Redesigning a minibinder against an IraD/Gp25-like protein

The target is an IraD/Gp25-like domain-containing protein.

Target sequence: MRNDNFLGVGWDLTLKVDNTNKIQMAQYEESIRQSIWIILGTSPGERLMRPTFGSNLQDLVFRVNNAGLEGSAVTAVRTALTSWEPRIALLDVAAFSDKGTPNVLHININYQVRATNSRHNLVYPFYLENA

Starting binder sequence: SKAERLIRAARKLPKGNLEKIKRYIKKIKRELIRLLFEHRRKEGDLKATKKILKIQKVLIKDLMALRKAYYEIKRAQ

All structures and outcomes here are a structural model's predictions, plausible but not verified by measurement.

1. What does Lys29Gln do in the binder's second helix? Result: the modelled interface improves greatly. Lysine forms a salt bridge with target Glu46 and a hydrogen bond to the backbone of target Gly41. Glutamine instead settles against target Gly41 and Thr42, hydrogen bonding to the threonine, which suggests that a mid-sized, neutral amide fits this loop better than a long, charged side chain. This variant becomes the running best.

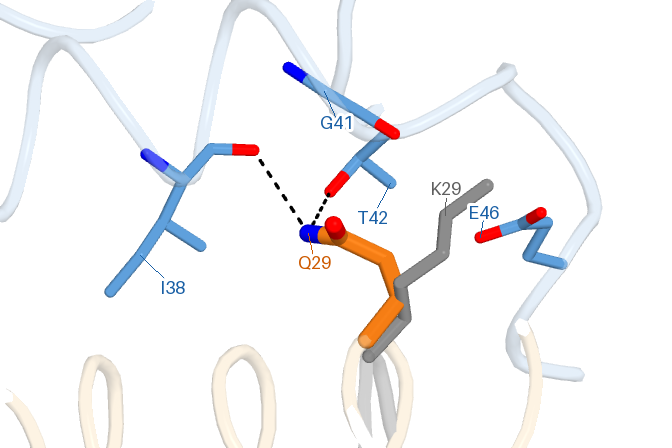
Binder Lys29Gln, with the old side chain in gray, the new one in orange, and target Ile38, Gly41, Thr42 and Glu46 in blue. Here and below, any dashes link polar atoms that lie close in one sampled model; a bond that most other predictions lack is treated as absent in the text.

2. How does Arg67Gln fare in the binder's third helix? Result: the modelled interface deteriorates. Arginine hydrogen bonds to the target's Gly41 backbone and Tyr124 and lies against its Tyr127, whereas glutamine only grazes Tyr124. The shorter side chain probably cannot span the gap, and Arg67 stays.

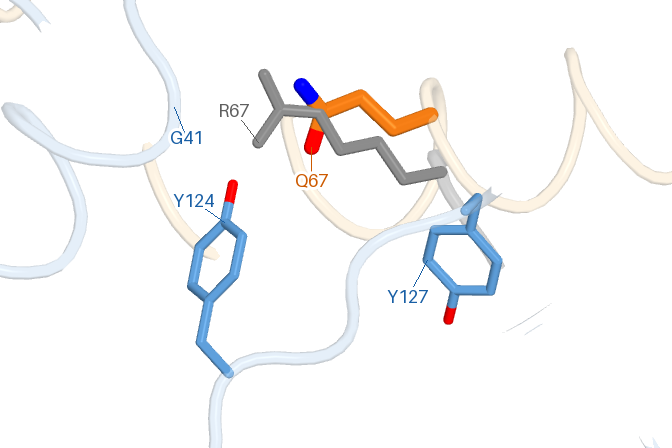
Binder Arg67Gln beside target Gly41, Tyr124 and Tyr127.

3. What happens when Met64Phe puts a ring on the binder's third helix? Result: the replacement makes the modelled interface deteriorate. Methionine rests on target Trp37, and phenylalanine reaches target Tyr124 as well. Farther along, binder Tyr70 loses target Glu129, while binder Tyr71 leaves target Asn103 and Val104 for that glutamate. This rearrangement may outweigh the added aromatic contact. Met64 is retained.

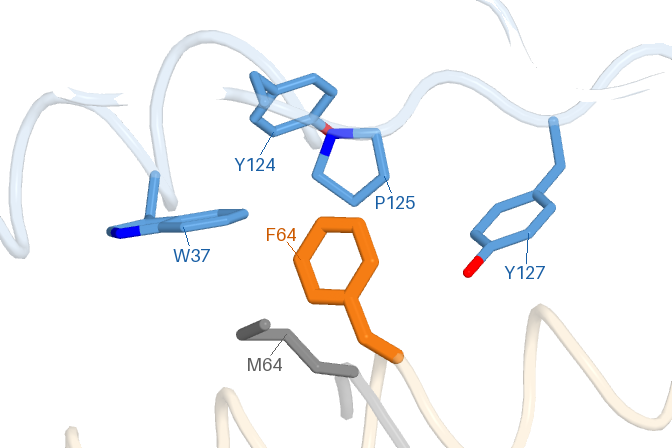
Binder Met64Phe among target Trp37, Tyr124, Pro125 and Tyr127.

4. What comes of pairing His39Asn in the binder's second helix with Leu46Ile in its third? Result: the modelled interface improves. Histidine only brushes target Ser31, but asparagine hydrogen bonds to it. Isoleucine keeps leucine's contact with target Gln24, adds target Ile23, and bonds through its backbone to target Gln27. The binder loop between them also engages, with Glu43 meeting target Tyr28 and Gly44 bonding to target Gln24. The whole turn seems better seated, though neither replacement can be credited alone. Both join the running best.

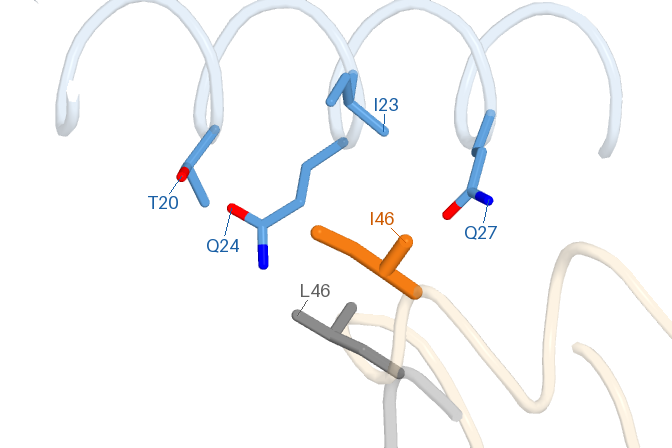
Binder Leu46Ile with target Thr20, Ile23, Gln24 and Gln27.

5. Does reversing a charge near the binder's C-terminus with Lys74Asp matter? Result: the modelled interface holds about steady. Lysine's salt bridge and packing with target Glu129 give way to a hydrogen bond from aspartate to the backbone of target Asn130. Either the new bond compensates or the salt bridge contributes little. The running best keeps Lys74.

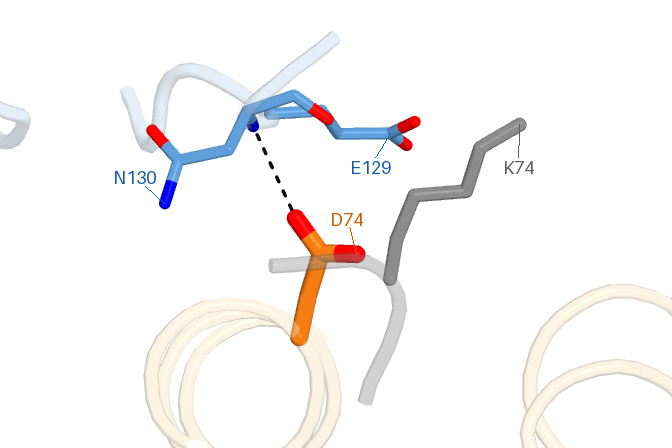
Binder Lys74Asp near target Glu129 and Asn130.

6. What if Glu43Gln neutralizes a charge in the loop between the binder's second and third helices? Result: little changes in the modelled interface. Both side chains lean on target Tyr28, so their shared shape probably matters more than the charge. Glu43 remains.

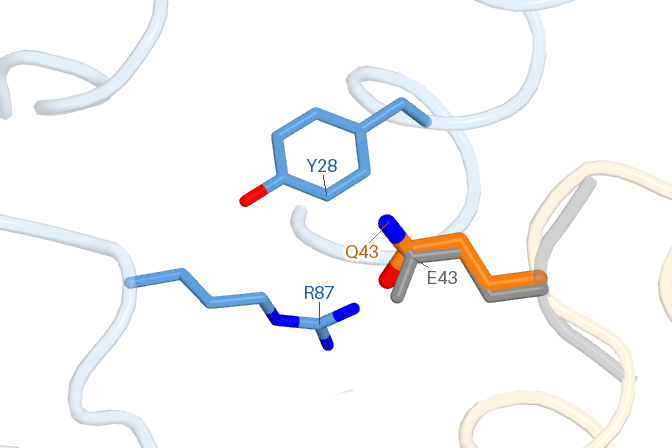
Binder Glu43Gln with target Tyr28 and Arg87.

7. How does Met64Phe fare now that the binder carries Asn39 and Ile46? Result: the modelled interface is essentially unchanged. Methionine here touches target Trp37, Tyr124 and Pro125, and phenylalanine exchanges the proline for target Tyr127. The ring apparently redistributes the packing without bettering it. It offers no gain in either background, so Met64 stays.

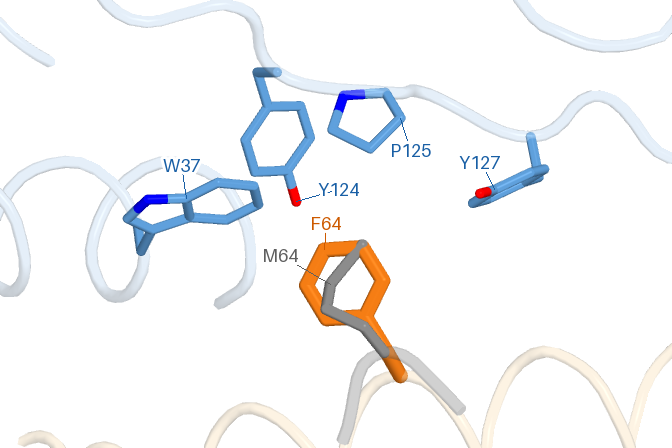
Binder Met64Phe shown against target Trp37, Tyr124, Pro125 and Tyr127.

8. What is the effect of Arg30Lys in the binder's second helix? Result: the modelled interface stays level. Arginine sits near the similarly charged target Arg47, while lysine finds no lasting partner. Any repulsion relieved seems too weak to matter, and Arg30 is kept.

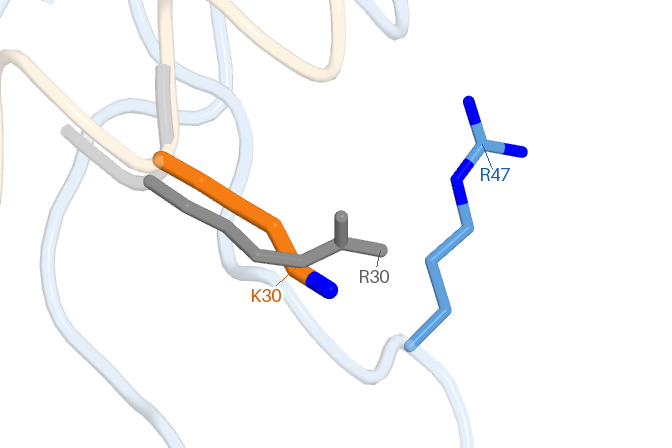
Binder Arg30Lys next to target Arg47.

9. What does lengthening the binder's amide with Asn39Gln do? Result: there is no appreciable change in the modelled interface. Asparagine's hydrogen bond to target Ser31 gives way to glancing contact with target Ser31 and Arg87. That bond therefore looks dispensable, a reason not to assume it explains variant 4. Asn39 stays.

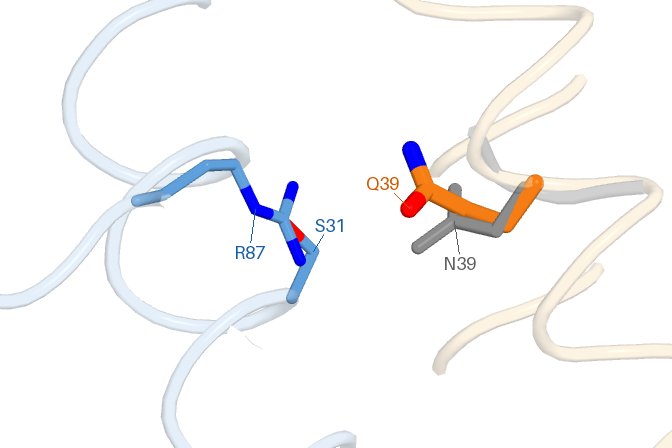
Binder Asn39Gln near target Ser31 and Arg87.

10. How do Gln56Arg and Met64Tyr work together on the binder's third helix? Result: with this pair, the modelled interface deteriorates. Arginine keeps glutamine's hydrogen bonding to target Gln34 and adds target Ser31, but leaves target Ile38. Tyrosine gives up methionine's contact with target Pro125 and hydrogen bonds to the target's Tyr124 and the backbone of its Trp37 and Gly41. Binder Phe37 and Leu53 also lose some packing. New hydrogen bonds must repay the loss of bonds to water, so they may not offset the lost packing. Neither replacement is kept.

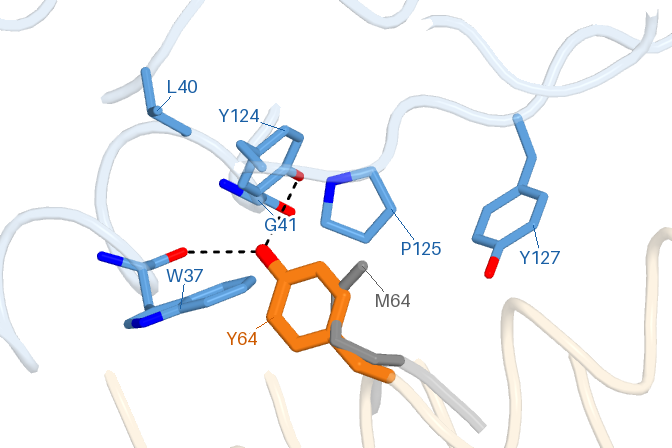
Binder Met64Tyr among target Trp37, Gly41, Tyr124, Pro125 and Tyr127.

11. What about an aromatic side chain at binder position 56, with Gln56Tyr? Result: the modelled interface deteriorates. Tyrosine lies against target Gln34 and Ile38 but lacks glutamine's hydrogen bond to Gln34. Binder Leu53 and Lys57 lose their backbone bonds to that residue too, suggesting that the ring disturbs the arrangement around it. Gln56 is retained.

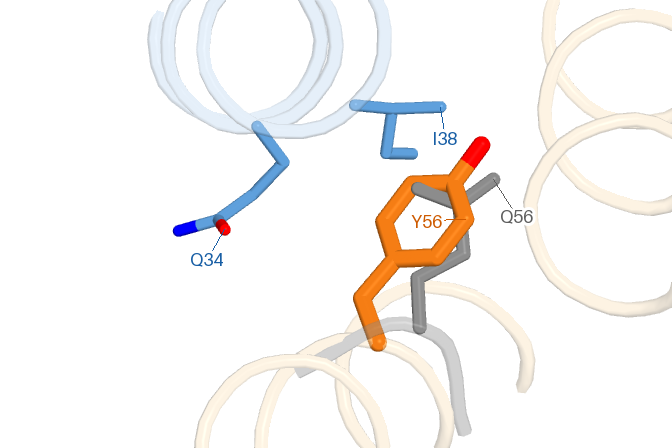
Binder Gln56Tyr beside target Gln34 and Ile38.

12. How does the binder's second helix respond to Gln29Tyr? Result: the modelled interface deteriorates sharply. Like glutamine in the running best, tyrosine hydrogen bonds to the backbone of target Gly41, but it rests on that glycine instead of target Thr42. Binder Leu36 loses target Phe53, and binder Leu53 and Gln56 lose interactions with target Gln34. The ring may be too bulky for this loop, unsettling both contacting helices. Gln29 stays.

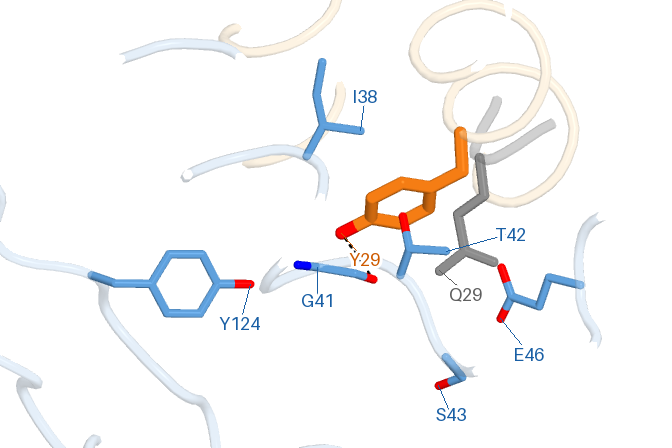
Binder Gln29Tyr with target Ile38, Gly41, Thr42, Ser43, Glu46 and Tyr124.

13. What follows from Lys57Glu, a charge reversal in the binder's third helix? Result: the modelled interface improves. The lysine's backbone hydrogen bonds to target Gln34, while glutamate only skims that residue, so the contacts do not explain the gain. A better charge balance on this lysine-rich helix is one possibility. Glu57 enters the running best.

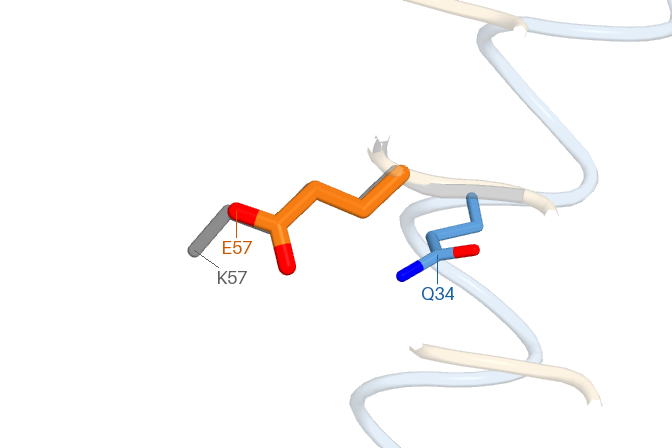
Binder Lys57Glu next to target Gln34.

14. What do Ile46Gly and Met64Asp do together in the binder's third helix? Result: a large deterioration of the modelled interface follows. Glycine abandons isoleucine's contacts with target Thr20, Ile23, Gln24 and Gln27. Aspartate hydrogen bonds to target Tyr127 but loses methionine's packing against target Trp37, Tyr124 and Pro125. Removing a hydrophobic side chain and placing a charge beside aromatic rings could each be costly, and their shares cannot be separated. Both replacements are dropped.

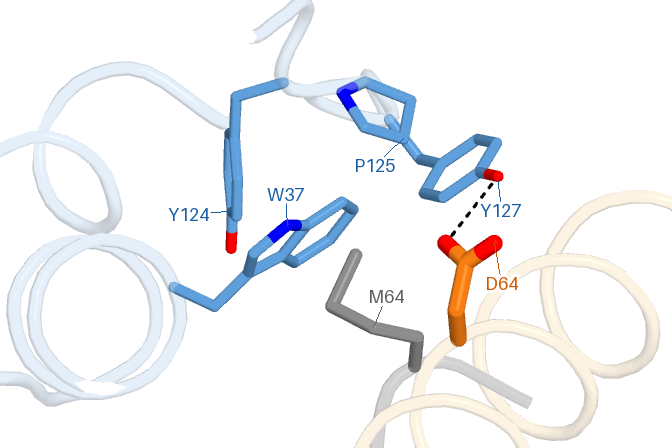
Binder Met64Asp among target Trp37, Tyr124, Pro125 and Tyr127.

15. What happens when Phe37Ser removes a ring from the binder's second helix? Result: the modelled interface comes out about the same. Phenylalanine touches target Arg50, Phe53 and Trp84, and serine makes no persistent contact. Binder Arg67 gains a hydrogen bond to target Gln58, which might compensate, but the contacts do not clearly explain this tolerance. The running best keeps Phe37.

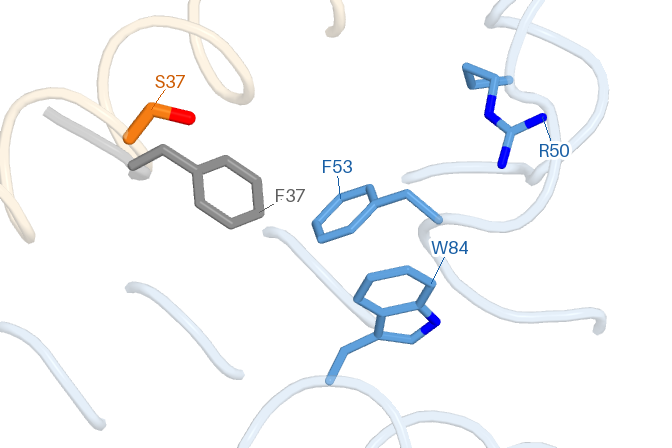
Binder Phe37Ser with target Arg50, Phe53 and Trp84.

16. How does Arg67Asn fare in the binder's third helix? Result: the modelled interface deteriorates. Arginine's hydrogen bond to the backbone of target Gly41 disappears with nothing in its place, and binder Met64 loses target Tyr124. As with glutamine in variant 2, the amide seems too short, although the lost charge could also matter. Arg67 stays.

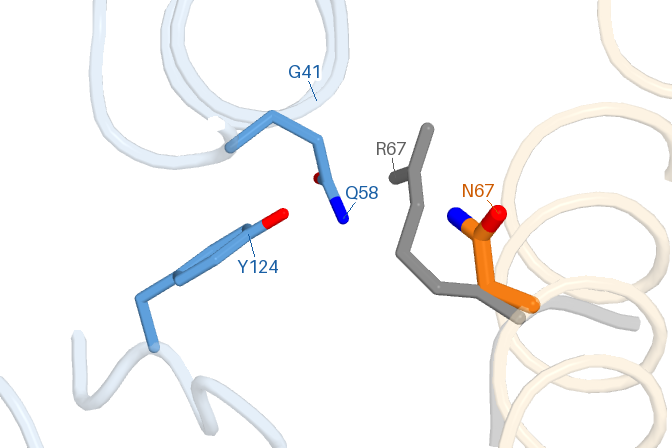
Binder Arg67Asn near target Gly41, Gln58 and Tyr124.

17. What does the binder replacement Gln56Arg do by itself? Result: it causes the modelled interface to deteriorate. Arginine again bonds to target Ser31 and Gln34 while giving up target Ile38. The binder shifts on the target, and its Gln29, Ile33 and Phe37 lose target Thr42, Leu48 and Trp84, respectively. Accommodating the longer side chain appears to cost packing elsewhere, which may also have contributed in variant 10. Gln56 remains.

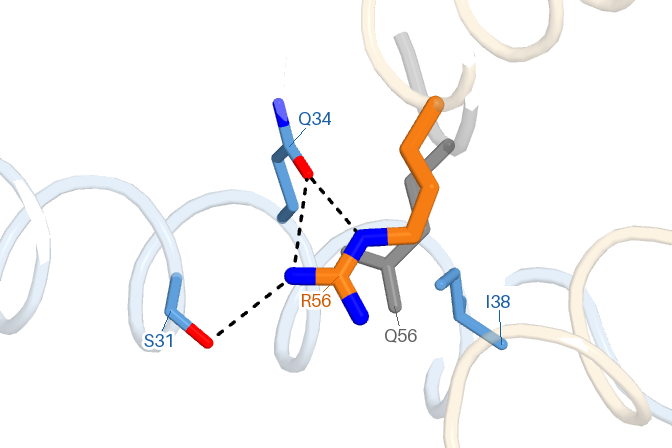
Binder Gln56Arg beside target Ser31, Gln34 and Ile38.

18. What is the effect of Leu32Phe in the binder's second helix? Result: the modelled interface deteriorates severely. Leucine nestles against target Ile38, but with phenylalanine the binder cannot be placed reliably, so its new contacts are unknown. Crowding by the larger, rigid ring is a plausible cause. Leu32 is kept.

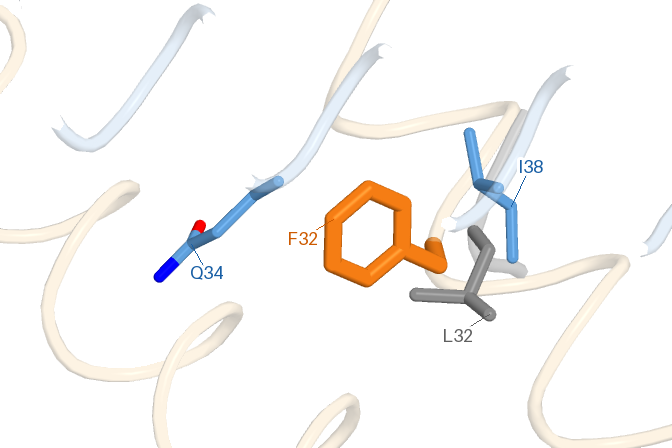
Binder Leu32Phe with target Gln34 and Ile38.

19. How do Leu53Phe and Ile60Leu combine on the binder's third helix? Result: the modelled interface deteriorates greatly. Position 53 keeps target Glu30 and Gln34 but loses target Gln27 and Ser31. Position 60 keeps target Gln34 but loses target Trp37 and Ile38. Both remain hydrophobic, so shape is the likely problem, although either replacement or both could be responsible. Neither is adopted.

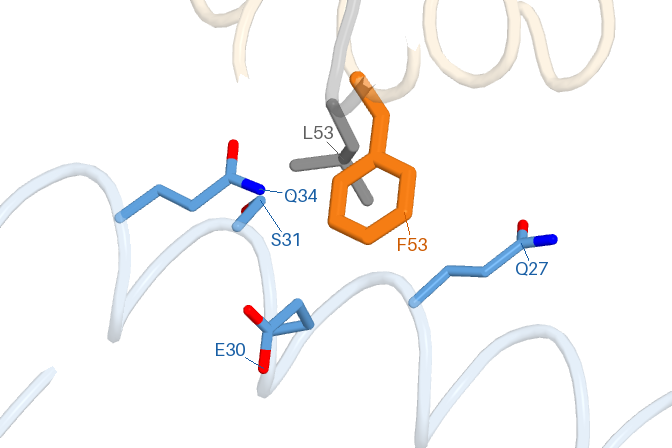
Binder Leu53Phe alongside target Gln27, Glu30, Ser31 and Gln34.

The best design overall is variant 13, which carries Lys29Gln, His39Asn, Leu46Ile and Lys57Glu. Its modelled interface is greatly improved over the start and is predicted with confidence.

Final binder sequence: SKAERLIRAARKLPKGNLEKIKRYIKKIQRELIRLLFENRRKEGDIKATKKILKIQEVLIKDLMALRKAYYEIKRAQ

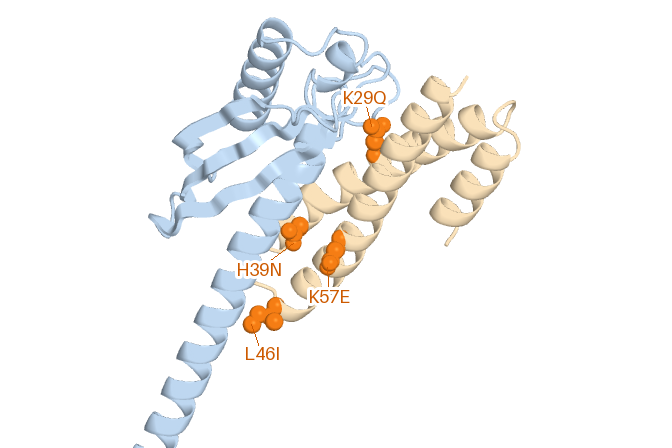
The whole final complex, with the target in pale blue, the binder in pale orange and side chains that differ from the start as orange spheres.

What does this target want from a binder? The predictions favor a pair of helices that present closely fitted aliphatic side chains. Binder Leu32, Ile33 and Leu36 cover the patch around target Ile38 and Phe53, while binder Leu53 and Ile60 follow the target helix from Gln27 to Ile38. Flexible Met64 on the binder suits target Trp37, Tyr124 and Pro125, and no variant replacing it does better. Binder Ile46, favored together with Asn39, meets target Ile23 and Gln24.

At the polar positions, length appears to matter. The predictions favor glutamine at binder position 29 for target Gly41 and Thr42, glutamine at 56 for target Gln34 and Ile38, and a long arginine at 67 to reach the target's Gly41 backbone. Glutamate is preferred to lysine at binder position 57, for reasons the contacts leave open. Binder Arg40 bonds to target Ser35, Trp84 and Glu85, but its importance is untested. Binder positions 30, 37, 39, 43 and 74 tolerate the single replacements tried.

The predictions argue against aromatic rings at binder positions 29, 32 and 56, arginine at 56, and shorter amides at 67. They also disfavor Ile46Gly combined with Met64Asp, and Leu53Phe combined with Ile60Leu. On this surface, preserving the fit of both helices seems to count for more than adding bulk or hydrogen bonds.